Interviewer: The starting design is a nanobody against a DUF2442 domain-containing protein from Gammaproteobacteria.

The target sequence is: MIKIIRIEPLEGKLLRLYFSDASHGDYDLQPLIARHTELVQPLTDDNYFKRCYLELGALCWPNGLELSPANIHRKLAERQLLRYEEKVA

The nanobody sequence is: EVQLVESGGGVVQPGRSLRLSCAASGFTFNNYASHWVRQAPGKGLEWIGNIRPGGYIRYNPSLKSLVTISRDDSTNTLYLQMNSLRAEDTAIYYCARDGRYEERMDYWGKGTLVTVSS

Predicted complex (target, then binder):
């Protein structure tokens, strides 16, 4: 079961997400924000955007928006944007 | 600078109710999840529940009927209401902050002792 274990905010609407399979990728939230739905509209504000948090491995915002870690992981994999940590001997 | 201070513990008779408080300082309280956890003598930690940014509350299913968590953002205070206390509720009660960008209880209070005894 894929979970997000760490969030690292970057510039703009980009979040570096670290996953339970030791991968990470930079997820750009701008396409989601551009849909202009009620739940994503507050993310246009940078201060609110940075109020994201993890709950049971899911990416959440205080207004109830919740993004599936498995879906994000799959999207990053399909775009070849996932990087895996090397095993240290 | 980050501090969590529990209070309200003490000796209570079985069947009584008790409300514990956790005063938070040194951080923006409503940007973090906050937890109640207890430890009975000689036992491991038992998670009671949390309150998340946005005000959503989650409880340990085995304790849900016995406890109520609430938060006062104007005073940065977390509460635990406990009802119908029994001897097995004797424990040190802790509040803890969960990390926003990592799910880890990174700051803990020193705890407040609740003893349920006749």
């Amino acid at each position: 079961m894929i979970k997000i274990i760490r969030i690292e905010p970057l510039e703009g609407k980009l979040l570096r997400l670290y996953f339970s399979d030791a991968s990470h990728g930079d997820y750009d939230l701008q396409p989601l924000i551009a849909r202009h739905t009620e739940l994503v509209q507050p993310l246009t504000d940078d201060n609110y955007f940075k109020r994201c948090y993890l709950e049971l491995g899911a990416l959440c915002w205080p207004n109830g928006l919740e993004l599936s870690p498995a879906n994000i992981h799959r999207k990053l994999a399909e775009r070849q944007l996932l990087r895996y940590e090397e095993k240290v001997a | 600078e980050v501090q969590l201070v529990e209070s309200g513990g003490g000796v209570v008779q079985p069947g009584r109710s008790l409300r514990l408080s956790c005063a938070a300082s040194g951080f923006t309280f409503n940007n973090y999840a906050s937890h109640w956890v207890r430890q009975a003598p000689g036992k491991g930690l038992e998670w009671i529940g949390n309150i998340r940014p946005g005000g959503y509350i989650r409880y340990n299913p085995s304790l849900k009927s016995l406890v109520t968590i609430s938060r006062d953002d104007s005073t940065n205070t977390l509460y635990l209401q406990m009802n119908s206390l029994r001897a097995e509720d004797t424990a040190i009660y802790y509040c803890a902050r969960d990390g926003r960008y990592e799910e880890r209880m990174d700051y803990w209070g020193k705890g407040t002792l609740v003893t349920v005894s006749s």

Numbering runs sequentially along each chain, without an antibody scheme. How does the nanobody sit?

Designer: All the structures and outcomes here come from computation, and none has been checked by experiment. In CDR3, binder R100 and Y101 pair their backbones with target strand residues L54 and I7, while E102 forms a salt bridge with target R6. From CDR2, R52 and R58 form salt bridges with target E55, and P53 rests against target Y53 and P62. In CDR1, N31 hydrogen-bonds to target R51.

Interviewer: What does N31D/R100L do to the binder?

Designer: Predicted affinity falls sharply. The variant has no reliable pose, so the fate of N31's bond to target R51 and R100's contacts with target Y53 and L54 is unknown. Neither mutation can be blamed alone.

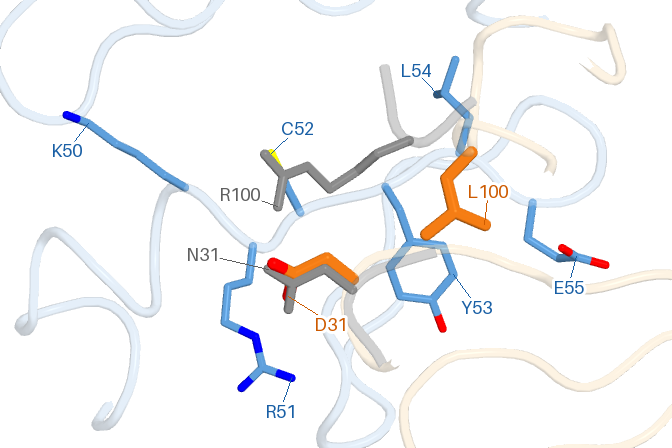
N31D/R100L is laid onto the earlier pose near target K50 to E55, with old side chains gray, new ones orange and target residues blue. Here and below, any dashes link polar atoms that lie close in one sampled model; only those that persist from model to model count as bonds in the text.

Interviewer: And D98Q, in CDR3?

Designer: Computed binding goes up, making this the running best. The aspartate has no steady target contact, whereas glutamine hydrogen-bonds to the backbone of target L54. Its longer, neutral side chain plausibly suits that strand better, even though binder R100 loses its own backbone bond there.

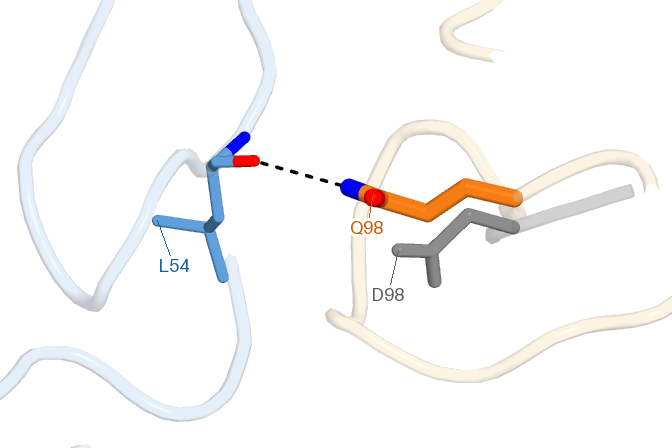
D98Q is shown with target L54.

Interviewer: What about R100Q on top of that?

Designer: Predicted affinity rises, and the mutation is carried forward. In the running best, binder R100 lies against target R51, positive beside positive. Glutamine instead hydrogen-bonds to the backbone of target K50 and C52 and leans on Y53, probably trading repulsion for a good polar fit.

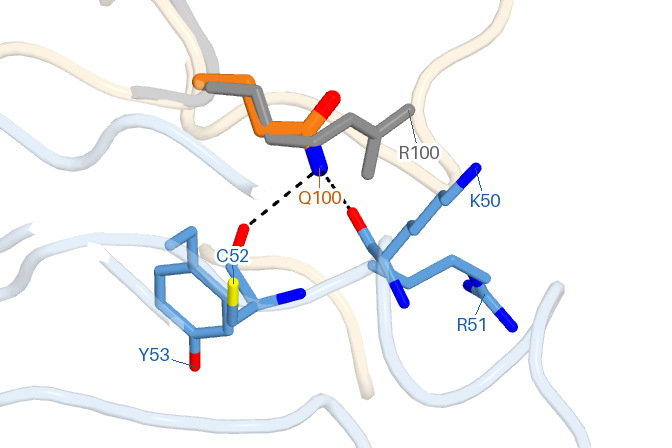
R100Q is shown with target K50, R51, C52 and Y53.

Interviewer: How does G54S, in CDR2, fare?

Designer: It is inferior by the score. Serine sits against target P62, which glycine only grazes, but hydrogen bonds from binder N30 to target R51 and binder Y56 to target N63 disappear. A side chain here may displace the neighbouring loops.

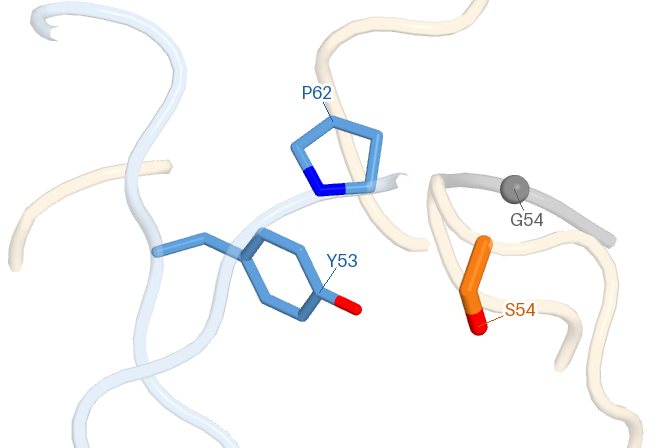
G54S appears beside target Y53 and P62.

Interviewer: What happens with Q98Y/E103V?

Designer: Computed binding goes down a long way. Tyrosine only brushes target L54, losing glutamine's hydrogen bond. Valine gives up glutamate's bond to the backbone of target G57 and settles against target I5, pairing backbones with it. The lost side-chain bonds may explain the drop, but the two mutations' effects cannot be separated.

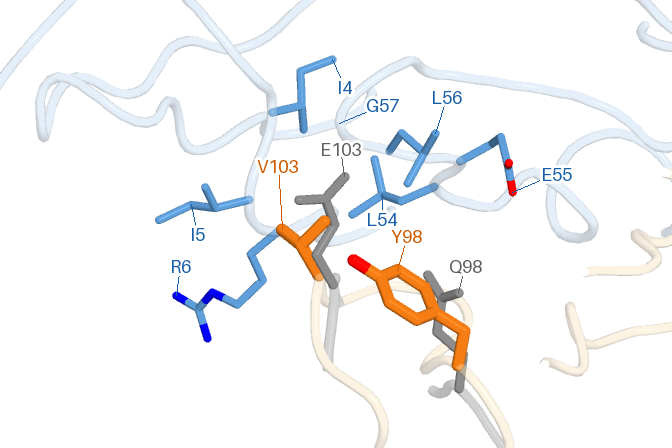
Q98Y/E103V is shown with target I4 to R6 and L54 to G57.

Interviewer: And G54N?

Designer: Predicted affinity is much lower. Like serine, asparagine contacts target P62 while binder N30 and Y56 lose their hydrogen bonds, and Y56 also comes away from target G64. This suggests there is little room at position 54.

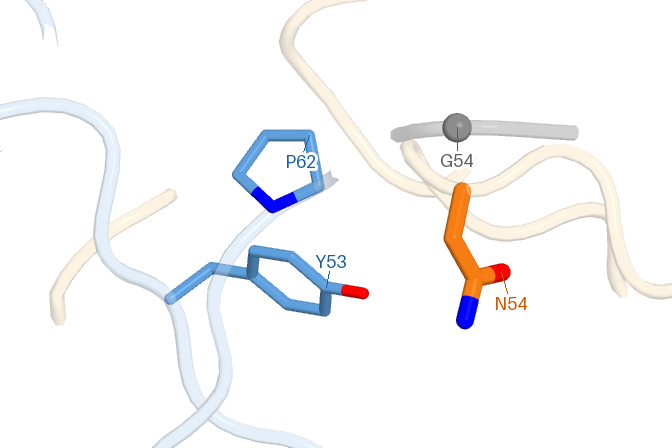
G54N appears beside target Y53 and P62.

Interviewer: What does Y56N/Y101F give?

Designer: Predicted binding is greatly reduced. Asparagine at 56 keeps none of tyrosine's hold on target N63 and G64. Phenylalanine at 101 preserves the backbone pairing and the contacts with target I7, P9 and C52, but lacks the hydroxyl that bonds to the backbone of target K50. Either loss could matter.

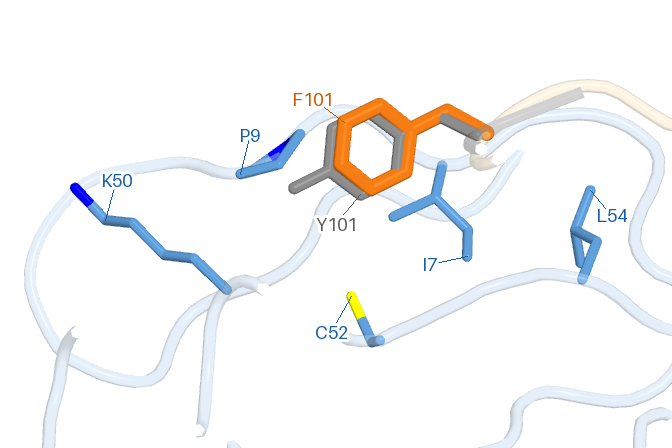
Y101F is shown among target I7, P9, K50, C52 and L54.

Interviewer: How about A33S/E102N?

Designer: It is superior by the score and becomes the running best. Serine, in CDR1, lightly touches target Y53, where alanine has no steady contact. At 102, glutamate's contact with target R6 gives way to asparagine skimming target I5 and L54, while binder E103 moves against target E55. These contacts don't clearly explain the gain or show which mutation supplies it.

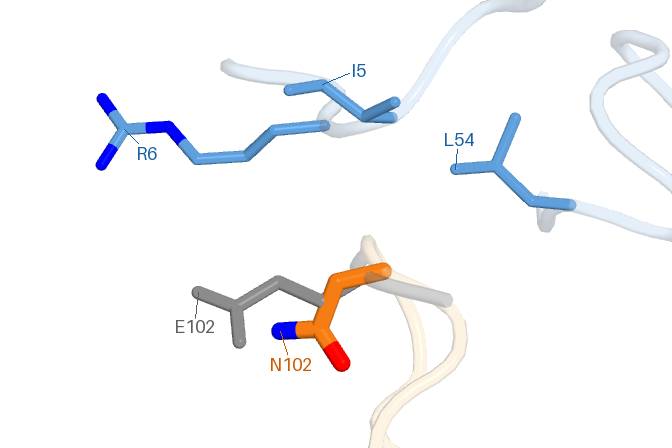
E102N is shown with target I5, R6 and L54.

Interviewer: What does Q100W do in that design?

Designer: Predicted affinity falls steeply. Tryptophan lies against target R51 but forfeits glutamine's bonds to the backbone of target K50 and C52. Binder N30 and Y56 lose contacts too, so the bulky ring may disturb the wider interface.

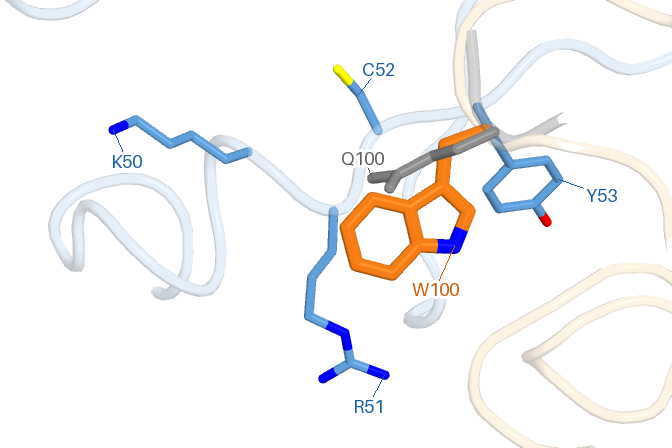
Q100W is shown with target K50 to Y53.

Interviewer: And G54N, now with A33S/E102N present?

Designer: Computed binding goes down. Asparagine hydrogen-bonds to target Y53 as well as contacting P62, yet binder N30 and Y56 again lose their grip. The local gain apparently fails to cover those losses, so glycine stays.

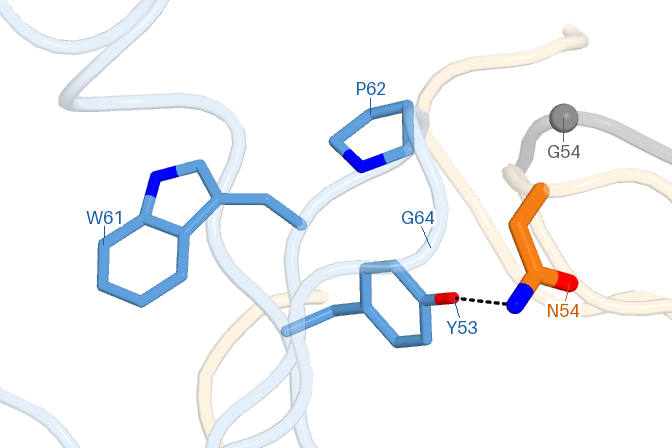
G54N is shown with target Y53, W61, P62 and G64.

Interviewer: What comes of Q100R/E103R?

Designer: Predicted affinity is lower. Arginine at 100 drops the bonds to the target backbone and brings positive charge back beside target R51. Arginine at 103 lies along target I5 and L54, without glutamate's bonds to the backbone of target L56 and G57. This variant alone cannot apportion the cost.

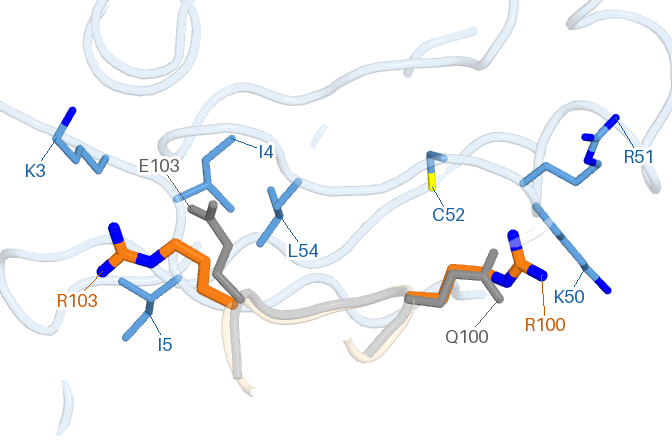
Q100R/E103R is shown with target K3 to I5, K50 to C52, and L54.

Interviewer: And Q100Y?

Designer: It is far inferior by the score. As with tryptophan, the ring rests on target R51, the bonds to target K50 and C52 vanish, and binder N30 and Y56 lose hydrogen bonds. Aromatic contact seems a poor substitute for the amide.

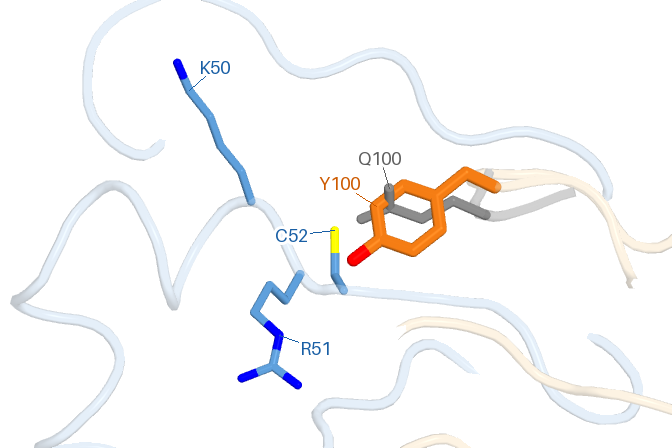
Q100Y appears beside target K50, R51 and C52.

Interviewer: What about N31F, in CDR1?

Designer: Predicted binding is essentially unchanged. A hydrogen bond to target R51 becomes a ring contact with the same residue. Aromatic rings can sit favorably against arginine, so the exchange may be about even. The running best keeps N31.

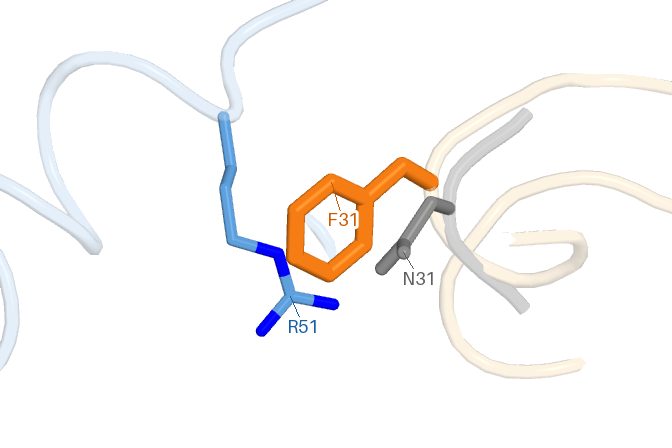
N31F is shown with target R51.

Interviewer: How does Y56R do?

Designer: Computed binding stays about level, and the mutation is not kept. Tyrosine's contacts with target N63 and G64 give way to a salt bridge with target E66, which binder R52 now also reaches. The charge pairing plausibly offsets the loss.

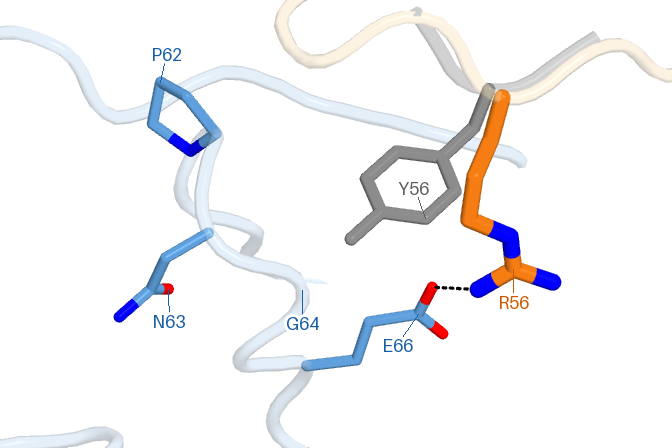
Y56R is shown with target P62, N63, G64 and E66.

Interviewer: What happens with Q100F?

Designer: Predicted binding is strongly reduced. Phenylalanine makes only glancing contact with target C52, Y53 and L54, and binder N30 loses its bond to target R51. Every aromatic tried here lacks glutamine's bonds to target K50 and C52, which supports the idea that those bonds matter.

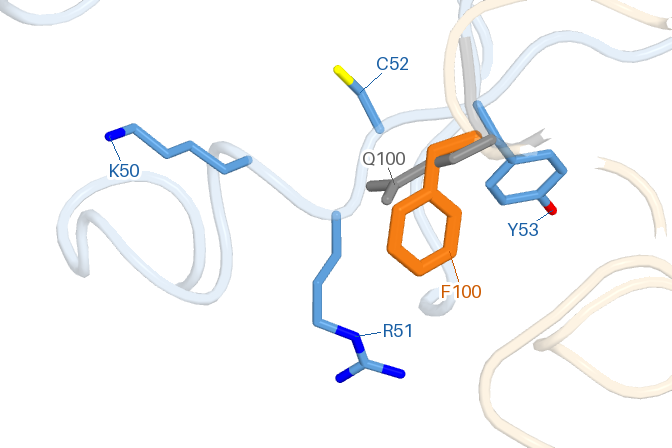
Q100F is shown with target K50 to Y53.

Interviewer: And N102S?

Designer: Predicted affinity is about the same, so asparagine stays. Both small polar residues merely skim target I5 and L54. Neighbouring binder E103 shifts from target L54 and E55 toward I5 at no evident cost.

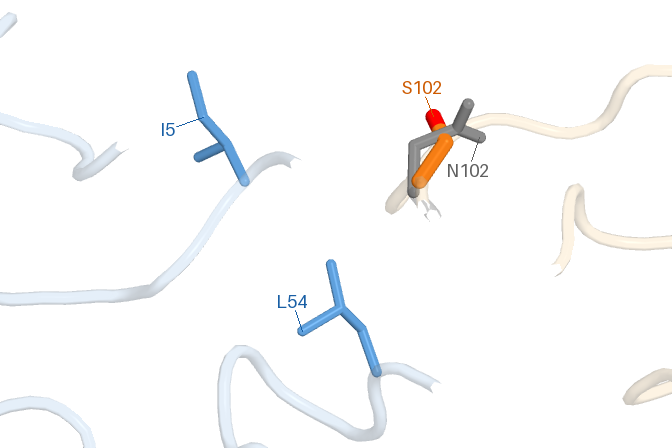
N102S appears beside target I5 and L54.

Interviewer: What does R52Y/G54I do?

Designer: Computed binding goes down sharply. Tyrosine stays against target E55 but loses arginine's hydrogen bond and contact with target Y53, while isoleucine hardly meets target P62. Binder N30, N50 and P53 also lose contacts with target R51, E55 and P62, respectively. Removing positive charge near an acidic residue and crowding position 54 could both contribute.

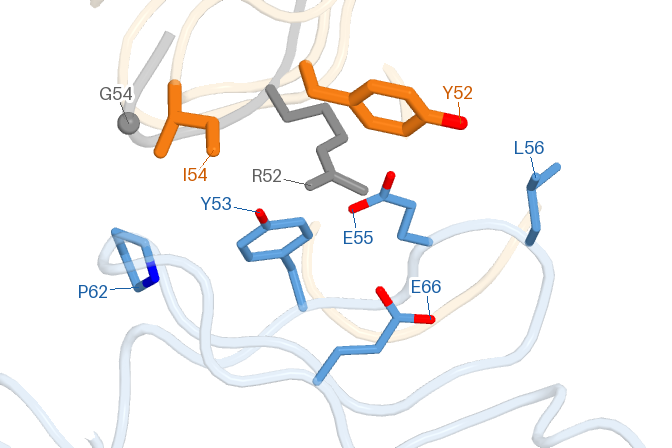
R52Y/G54I is shown with target Y53, E55, L56, P62 and E66.

Interviewer: How about R58L, in CDR2?

Designer: Predicted affinity falls. Leucine keeps the contact with target L56 but cannot form the salt bridge with target E55, and binder E103 loses its bond to the backbone of target L56. Arginine's charge therefore seems to count, beyond its nonpolar stem.

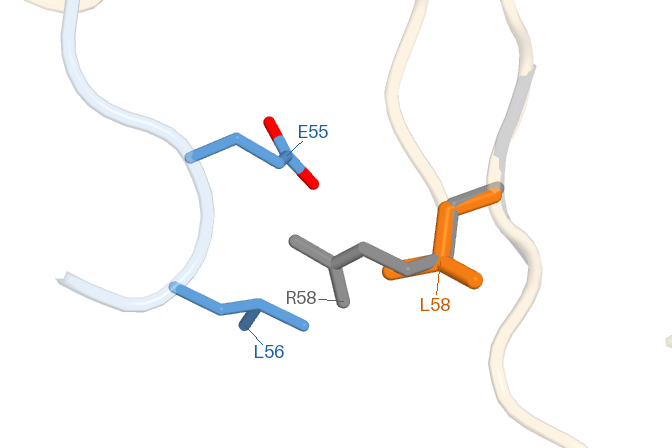
R58L is shown with target E55 and L56.

Interviewer: And E103R alone?

Designer: Predicted binding is roughly unchanged, and glutamate stays. Arginine loses the bonds to the backbone of target L56 and G57, but lies against target I5 and L54 and removes a negative charge near target E55. These effects may cancel. That points to Q100R as the likelier cause of the drop with Q100R/E103R.

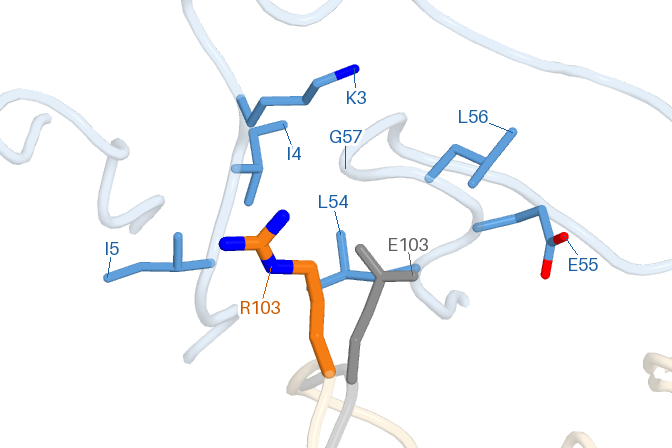
E103R is shown with target K3 to I5 and L54 to G57.

Interviewer: Which design is best overall?

Designer: The one carrying A33S/D98Q/R100Q/E102N, whose predicted affinity is far higher than the starting design's and whose interface is modelled with confidence.

Its sequence is: EVQLVESGGGVVQPGRSLRLSCAASGFTFNNYSSHWVRQAPGKGLEWIGNIRPGGYIRYNPSLKSLVTISRDDSTNTLYLQMNSLRAEDTAIYYCARQGQYNERMDYWGKGTLVTVSS

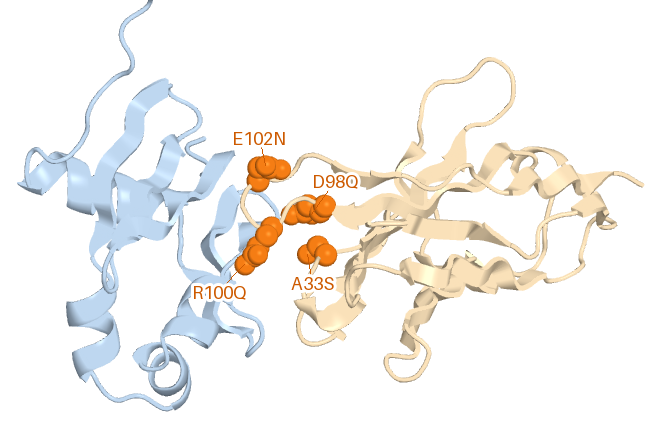
The final complex is shown with the target pale blue, the binder pale orange and the side chains that differ from the start as orange spheres.

Interviewer: What does this target want from a binder?

Designer: The predictions favor neutral polar side chains in CDR3 that reach the target's backbone: glutamine at 98 for target L54, and glutamine at 100 for target K50 and C52. Alongside them, binder Y101 pairs with target I7 and covers P9 and C52, though no variant isolates its contribution. In CDR2, they favor positive charge near target E55, most clearly arginine at 58 and probably at 52, with glycine at 54.

There is some latitude elsewhere in the binder, since F31, R56, S102 and R103 each leave predicted binding about level. The predictions argue against aromatics or arginine at 100, leucine at 58, and added side chains at 54, where a closer local contact tends to come with lost hydrogen bonds elsewhere.